# Side-chain swaps in a minibinder for a PABC domain

A surface that mixes oily and charged side chains poses a chemical problem: a binder must cover the nonpolar parts without stripping water from charges it cannot pair. The PABC domain-containing protein of Adineta steineri presents such a site, with methionine, phenylalanine and glycine among arginines and aspartates.

Target sequence, possibly one domain of the protein: MDLTDQIVVAGQEPLTAAALANVTPREQKQMLGERLFPLIQRMQPDLAGTITGMLVDFHNNTELLHMLESRESLKAKVEEAFSVFQARRAK

Starting binder, 73 residues: PGISMAKFFLLYMRILAGNSPEAQRIVDAGQRKIDAVMKTYADDTKRREDGLFDVMYEVDEKVKAVKAREAAQ

Modelled complex:
Amino acid sequence: MDLTDQIVVAGQEPLTAAALANVTPREQKQMLGERLFPLIQRMQPDLAGTITGMLVDFHNNTELLHMLESRESLKAKVEEAFSVFQARRAK
Amino acid sequence: PGISMAKFFLLYMRILAGNSPEAQRIVDAGQRKIDAVMKTYADDTKRREDGLFDVMYEVDEKVKAVKAREAAQ
């Protein structure tokens, strides 16, 4: 992994279908996660990175793209991931 | 398998830590612990996940405590 391609939180470029089509599925996950993070941060500011990582790891890229396009879908998945994280902490 | 979770977690923690040397040191230690979990439990998905969550809880708590202290004066 090339750390010089690290996520840039501010000033991110819009994600295009062409950009996704030109990269590997792992690189797609990175790009999708970078776009999801600020949306998730507004929903769960305390756990944004943890929840982003959970969603990226536990969902396929088609599901992740849908979350970017549907605030309601994203909110539902964020709430689910938050519950999982909190349940594991209590254990 | 947990690689993205650890990656985004650490990235977020470094952003949250910002210019705080104390918080950055906590993230560095966390990264070392995560690397050790990934190596130690490479063949045991359940123990690897449990270990990753344990480190993430620890790092998250410590970084937020440092940032809260710094913000509160």

All structures and changes in binding here are computed predictions, unconfirmed by experiment. Each round makes one swap in the parent, the best binder so far, and only improvements are carried forward.

## Round 1: Asp60Phe

Problem: Does Asp60Phe make a better or a worse binder?

Solution: A far worse one, by prediction. Asp60, on binder helix 3, only grazes target Asp46 and Leu47. The variant has no reliable bound structure, and such light contacts do not explain the loss.

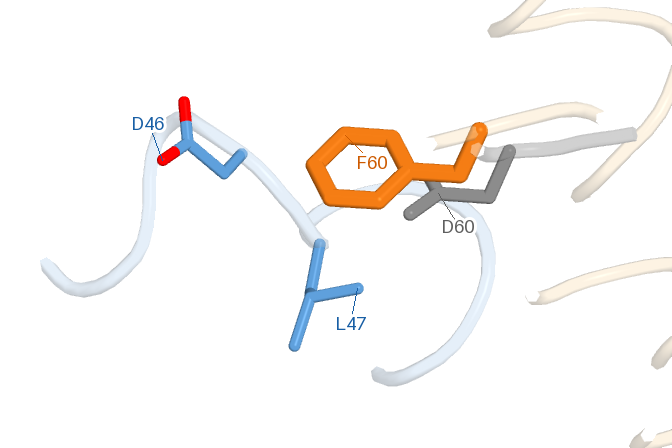
Asp60Phe near target Asp46 and Leu47, with the old side chain gray, the new one orange and target residues blue. The close-ups each come from a single predicted structure, whose polar contacts are dashed; some don't hold up in repeat predictions, and the text doesn't count them.

## Round 2: Tyr57Asp

Problem: After Tyr57Asp, does the binder bind more or less avidly?

Solution: Less avidly, the prediction suggests. Tyr57 on binder helix 3 lies against target Phe85, Arg88 and Arg89 and hydrogen-bonds to the backbone there. The variant cannot be placed with confidence. Despite its complementary charge, aspartate probably offers too little nonpolar surface.

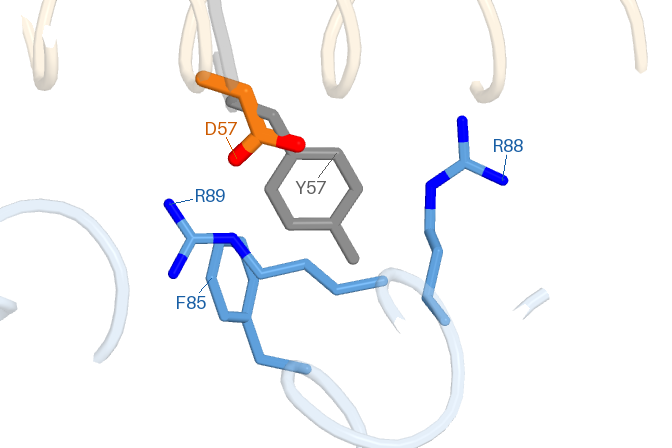
Tyr57Asp beside target Phe85, Arg88 and Arg89.

## Round 3: Leu11Val

Problem: What is the likely effect of Leu11Val?

Solution: No real change in predicted binding. Neither side chain at this helix 1 position keeps a lasting contact with the target, so leucine stays.

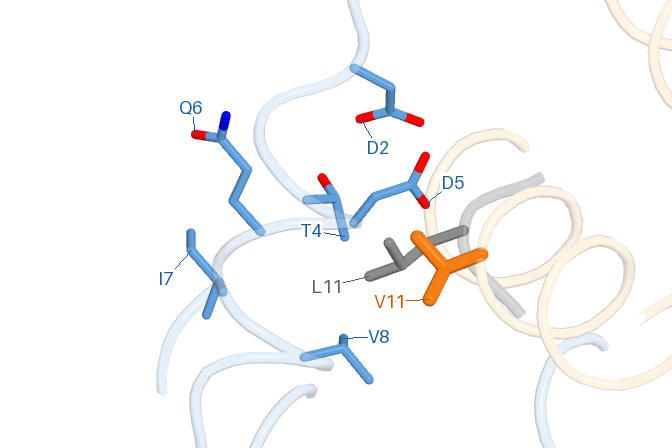
Leu11Val with target Thr4, Ile7 and Val8.

## Round 4: Ile15Phe

Problem: What is the predicted effect of Ile15Phe on binding?

Solution: Neutral. Isoleucine on helix 1 has no steady partner, while phenylalanine reaches target Thr4. Perhaps offsetting that, binder Met5 loses its packing against target Asp57, and binder Phe8 against target Val56. The swap is dropped.

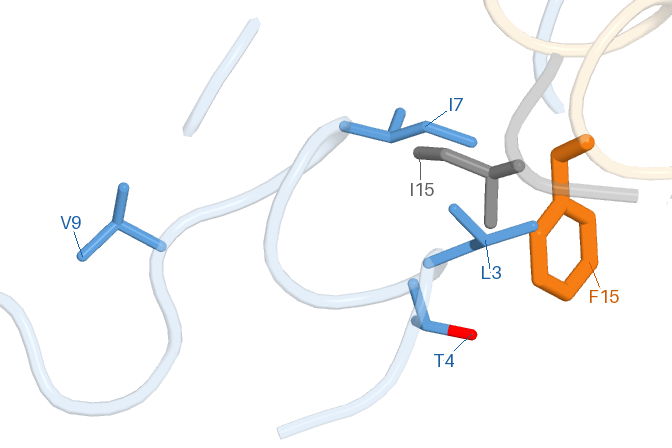
Ile15Phe with target Leu3, Thr4, Ile7 and Val9.

## Round 5: Phe9Trp

Problem: Would Phe9Trp help or hurt the interaction?

Solution: It is predicted to hurt. Phe9 on binder helix 1 rests on target Thr50, and tryptophan yields no convincing complex. The larger ring may fit poorly there.

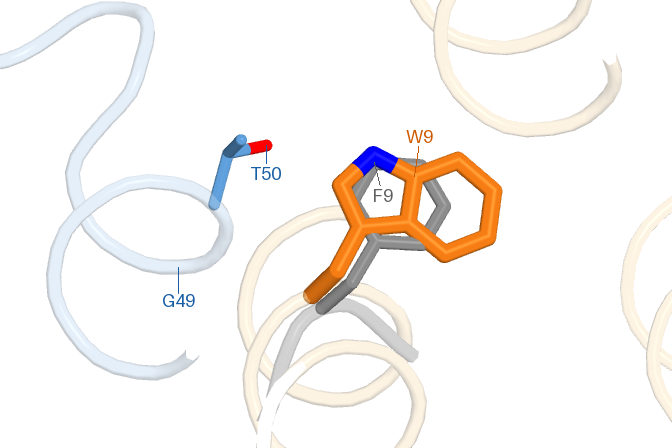
Phe9Trp near target Gly49 and Thr50.

## Round 6: Ile3Glu

Problem: What does Ile3Glu do to binding?

Solution: It enhances predicted binding. At the start of helix 1, isoleucine only brushes target Asp57, whereas glutamate forms a salt bridge with target Arg26. Trading little-used oily surface for a charge pair plausibly explains the gain. Glu3 joins the parent.

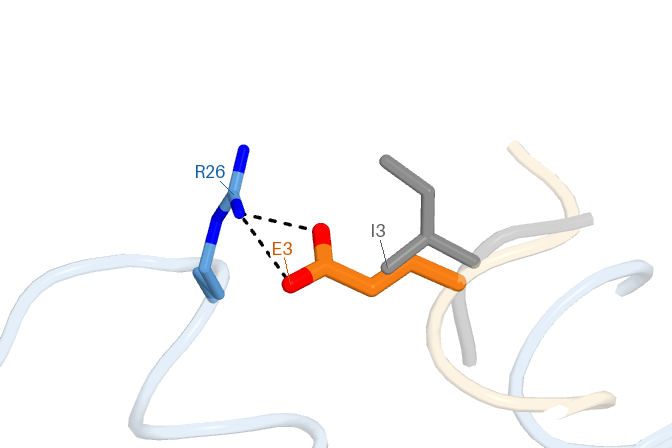
Ile3Glu beside target Arg26.

## Round 7: Phe8Gln

Problem: Is the binder better or worse with Phe8Gln?

Solution: Far worse, as computed. Phe8 on binder helix 1 covers target Gly33, Thr52, Gly53 and Val56, and the variant finds no dependable placement. Glycines leave backbone exposed, which probably suits a flat ring better than a flexible, polar amide.

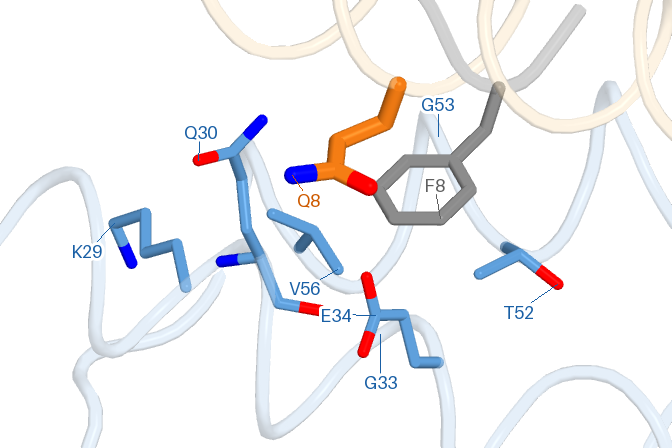
Phe8Gln among target Gly33, Thr52, Gly53 and Val56.

## Round 8: Ser4Phe

Problem: After Ser4Phe, is the target held more or less avidly?

Solution: More avidly, in the model. Serine on helix 1 touches target Val56 and hydrogen-bonds to target Asp57. Phenylalanine keeps the backbone bond to Asp57 and spreads across target Arg26, Lys29, Gln30 and Val56. Long polar side chains have hydrocarbon stems, and covering them may supply the gain.

Elsewhere, binder Lys64 gains a salt bridge to target Asp46, while binder Phe8 and Phe9 ease away from target Val56 and Thr50, respectively. Phe4 is kept.

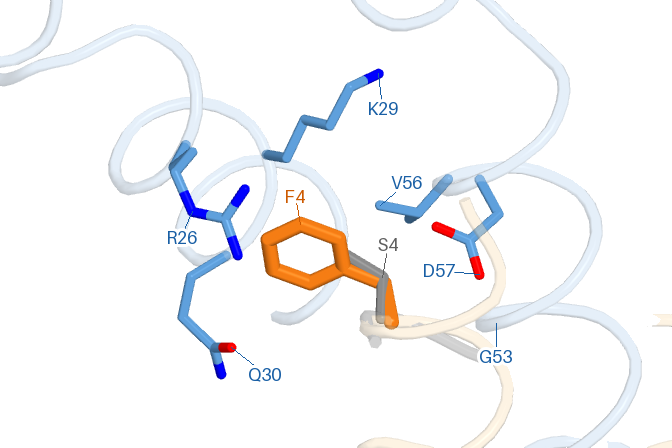
Ser4Phe among target Arg26, Lys29, Gln30, Val56 and Asp57.

## Round 9: Met5His

Problem: What is Met5His likely to do?

Solution: A large loss of binding is predicted. Met5 on binder helix 1 nestles against target Gly53, Met54 and Phe58, its backbone bonded to target Asp57. Histidine gives no trustworthy complex, perhaps because a rigid, polar ring cannot follow the same contour.

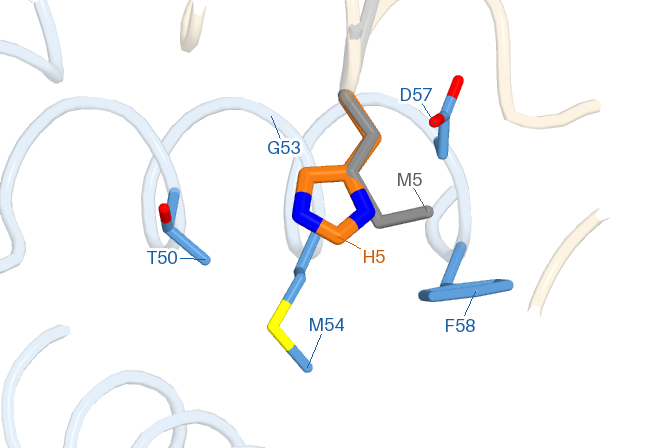
Met5His near target Gly53, Met54, Asp57 and Phe58.

## Round 10: Phe53Trp

Problem: What is the computed effect of Phe53Trp on binding?

Solution: Negative. Phe53 on binder helix 3 sits against target Met54, Phe85 and Arg88. Tryptophan keeps these partners and adds target Thr50, while binder Phe8 gains target Gly49. More contact need not mean better fit, and the bulk may be awkward.

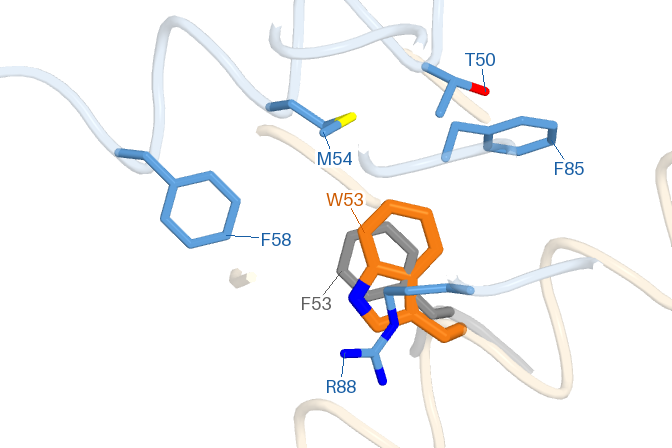
Phe53Trp among target Thr50, Met54, Phe85 and Arg88.

## Round 11: Phe53Tyr

Problem: Would Phe53Tyr help or hurt?

Solution: Hurt, according to the prediction. Tyrosine meets the same target Met54, Phe85 and Arg88, so the contacts do not explain the loss. Its hydroxyl may be crowded or buried without a partner.

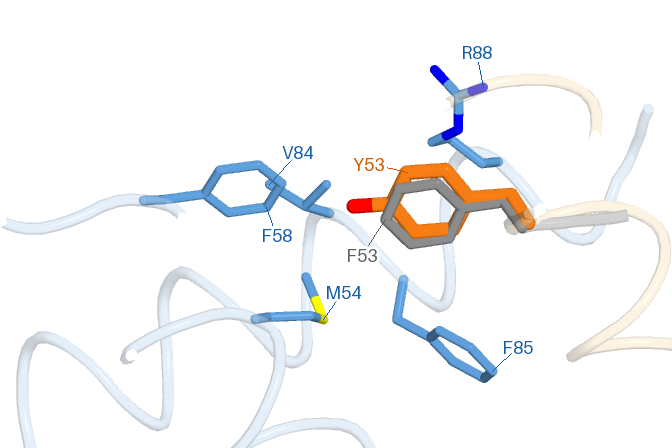
Phe53Tyr among target Met54, Phe85 and Arg88.

## Round 12: Phe9His

Problem: How does Phe9His affect binding?

Solution: It impairs modelled binding. In this parent, binder Phe9 only skims target Gly49 and Thr50, and histidine adds a hydrogen bond to Thr50. That bond may not repay the cost of taking a polar ring out of water.

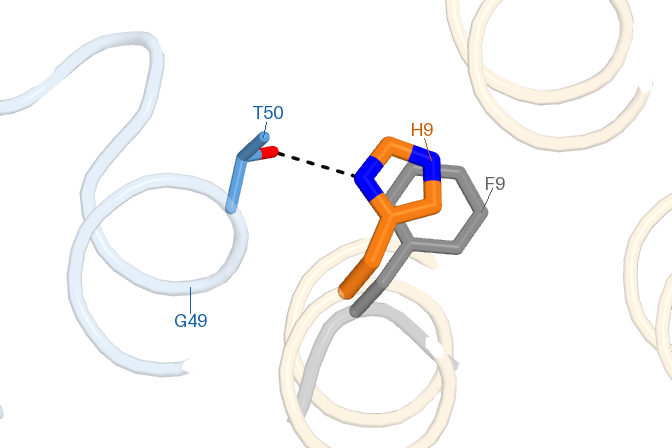
Phe9His near target Gly49 and Thr50.

## Round 13: Met5Lys

Problem: Does Met5Lys give a better or a worse binder?

Solution: A much worse one is predicted, with no reliable docking. Lysine is flexible like methionine, but would bring a charge against target Gly53, Met54 and Phe58. Flexibility alone seems insufficient on this nonpolar patch.

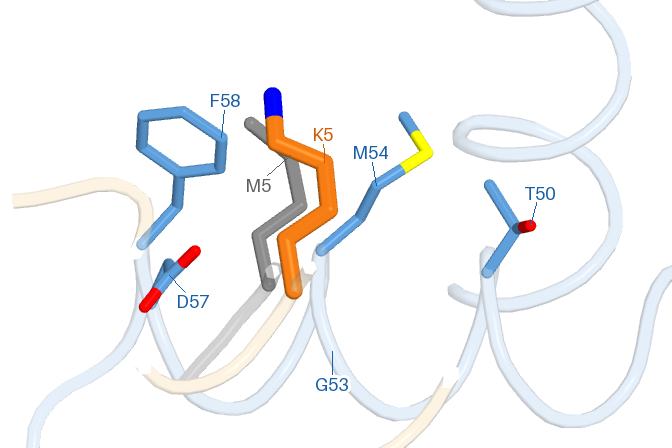
Met5Lys near target Gly53, Met54 and Phe58.

## Round 14: Tyr57Val

Problem: With Tyr57Val, is binding more or less avid?

Solution: More avid, as modelled. Valine gives up tyrosine's hydrogen bonds to the target backbone but still meets target Phe85, Arg88 and Arg89. Binder Phe53 now reaches target Val84, and binder Met56 reaches target Phe85. A compact side chain may let helix 3 settle closer, provided it is nonpolar, unlike the earlier aspartate. Val57 is carried forward.

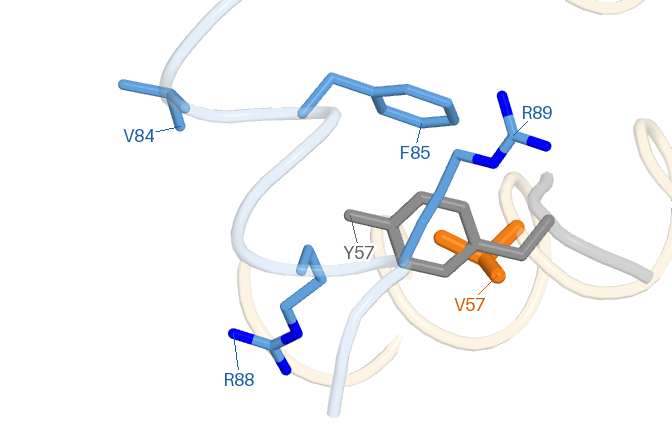
Tyr57Val beside target Val84, Phe85, Arg88 and Arg89.

## Round 15: Met5Tyr

Problem: What is the likely result of Met5Tyr?

Solution: A steep fall in predicted binding, with no credible bound arrangement. Tyrosine is probably too bulky and polar for methionine's place against target Gly53, Met54 and Phe58. As with histidine and lysine, the result suggests a need for a slender, nonpolar chain.

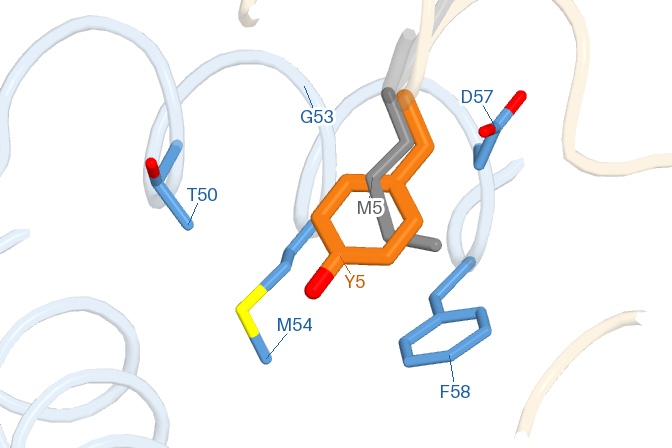
Met5Tyr near target Gly53, Met54 and Phe58.

## Round 16: Glu49Ile

Problem: What is the expected effect of Glu49Ile on binding?

Solution: Positive. Glutamate on helix 3 hardly reaches target Phe58, whereas isoleucine packs against it, and hydrocarbon presumably suits that ring better than a carboxylate does. Binder Phe4 also gains packing against target Asp57, and binder Phe8 against target Gly49. Ile49 enters the parent.

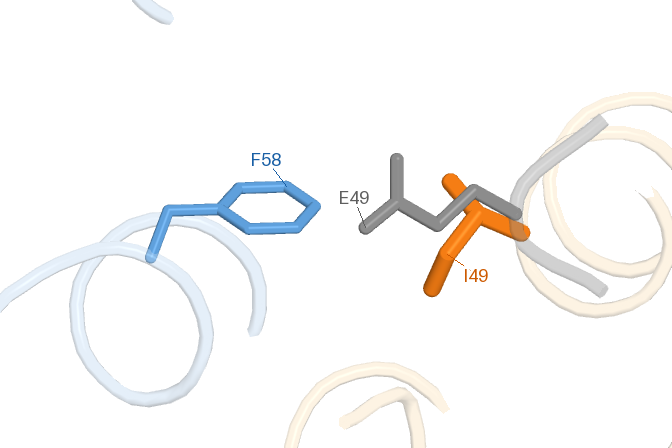
Glu49Ile beside target Phe58.

## Round 17: Asp60Phe

Problem: Would Asp60Phe help or hurt the present parent?

Solution: Neither, really, by prediction. Binder Asp60 now has a salt bridge to target Arg89, which phenylalanine trades for packing against target Asp46, Leu47, Phe85 and Arg89. Binder Glu61 pairs with Arg89 instead. Binder Tyr12 gains a hydrogen bond to target Gln41, but it and binder Lys64 each lose a contact with target Asp46.

These changes seem to cancel, and Asp60 stays. The same swap fares far worse in round 1, so its effect depends on the parent.

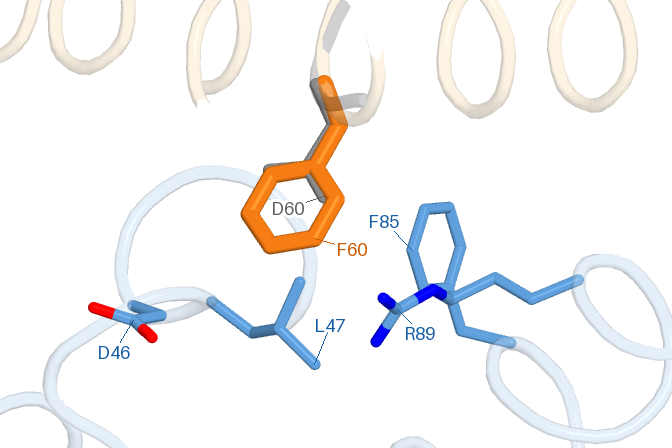
Asp60Phe among target Asp46, Leu47, Phe85 and Arg89.

## Round 18: Met56Leu

Problem: What does Met56Leu do to binding?

Solution: It leaves predicted binding about the same. Methionine on helix 3 leans on target Phe85, while leucine only brushes that ring and target Thr50. The contact apparently matters little, and Met56 remains.

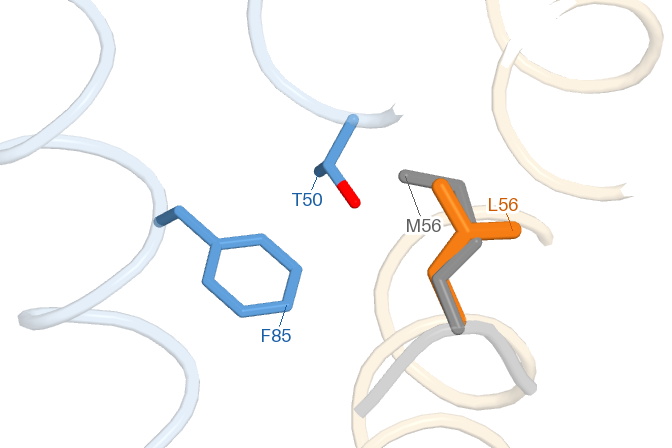
Met56Leu near target Thr50 and Phe85.

## Round 19: Tyr12Gly

Problem: Does Tyr12Gly turn the parent into a better or a worse binder?

Solution: A better one, as computed. Tyrosine on helix 1 contacts target Phe37, Asp46 and Gly49 and hydrogen-bonds to the backbone of target Pro45 and Asp46. Glycine scarcely touches Phe37 and Gly49, and binder Asp60 loses its salt bridge to target Arg89.

However, binder Phe8, Phe9 and Leu11 gain packing against target Glu34, Thr50 and Phe37, respectively. Removing the large ring may let its neighbours approach the target, outweighing both the lost bonds and glycine's usual cost to a helix. Gly12 is kept.

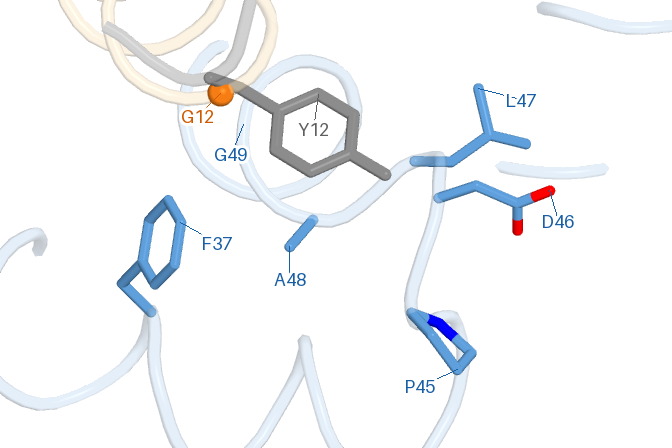
Tyr12Gly near target Phe37, Pro45, Asp46 and Gly49.

## Ile3Glu, Ser4Phe, Tyr12Gly, Glu49Ile and Tyr57Val together

The best design overall carries these five swaps. It is predicted to bind far better than the start, and its interface is modelled with confidence.

Final sequence: PGEFMAKFFLLGMRILAGNSPEAQRIVDAGQRKIDAVMKTYADDTKRRIDGLFDVMVEVDEKVKAVKAREAAQ

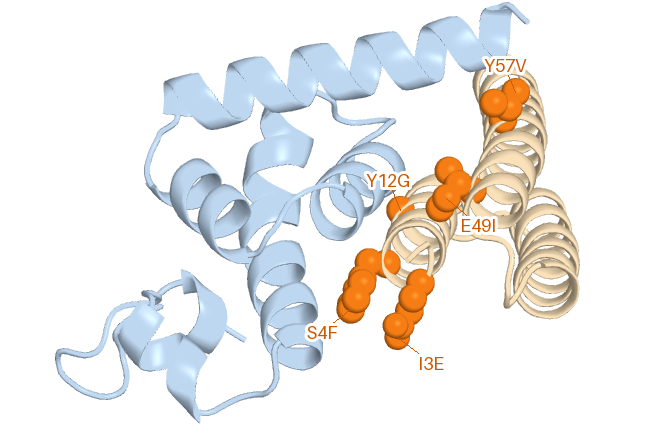
The final complex, with the target pale blue, the binder pale orange and side chains that differ from the start as orange spheres.

On binder helix 1, the predictions favor a nonpolar core: Met5 against target Gly53, Met54 and Phe58, Phe8 over target Gly33 and Gly53, and Phe9 at target Thr50. Beside it, they favor an aromatic ring at binder position 4, an acid at position 3 facing target Arg26, and glycine over tyrosine at position 12. The binder backbone at the start of this helix hydrogen-bonds to target Asp57.

On binder helix 3, they favor nonpolar side chains of the right size: Ile49 on target Phe58, Phe53 against target Met54 and Phe85, and Val57 beside target Phe85 and the arginines. Binder Asp50 and Asp54 pair with target Arg88, and binder Glu61 with target Arg89, though no swap tests these acids.

The predictions argue against polar or charged replacements at binder positions 5 and 8, aspartate at 57, and larger or more polar rings at 9 and 53. They favor a good fit along each helix over extra contacts from any single side chain.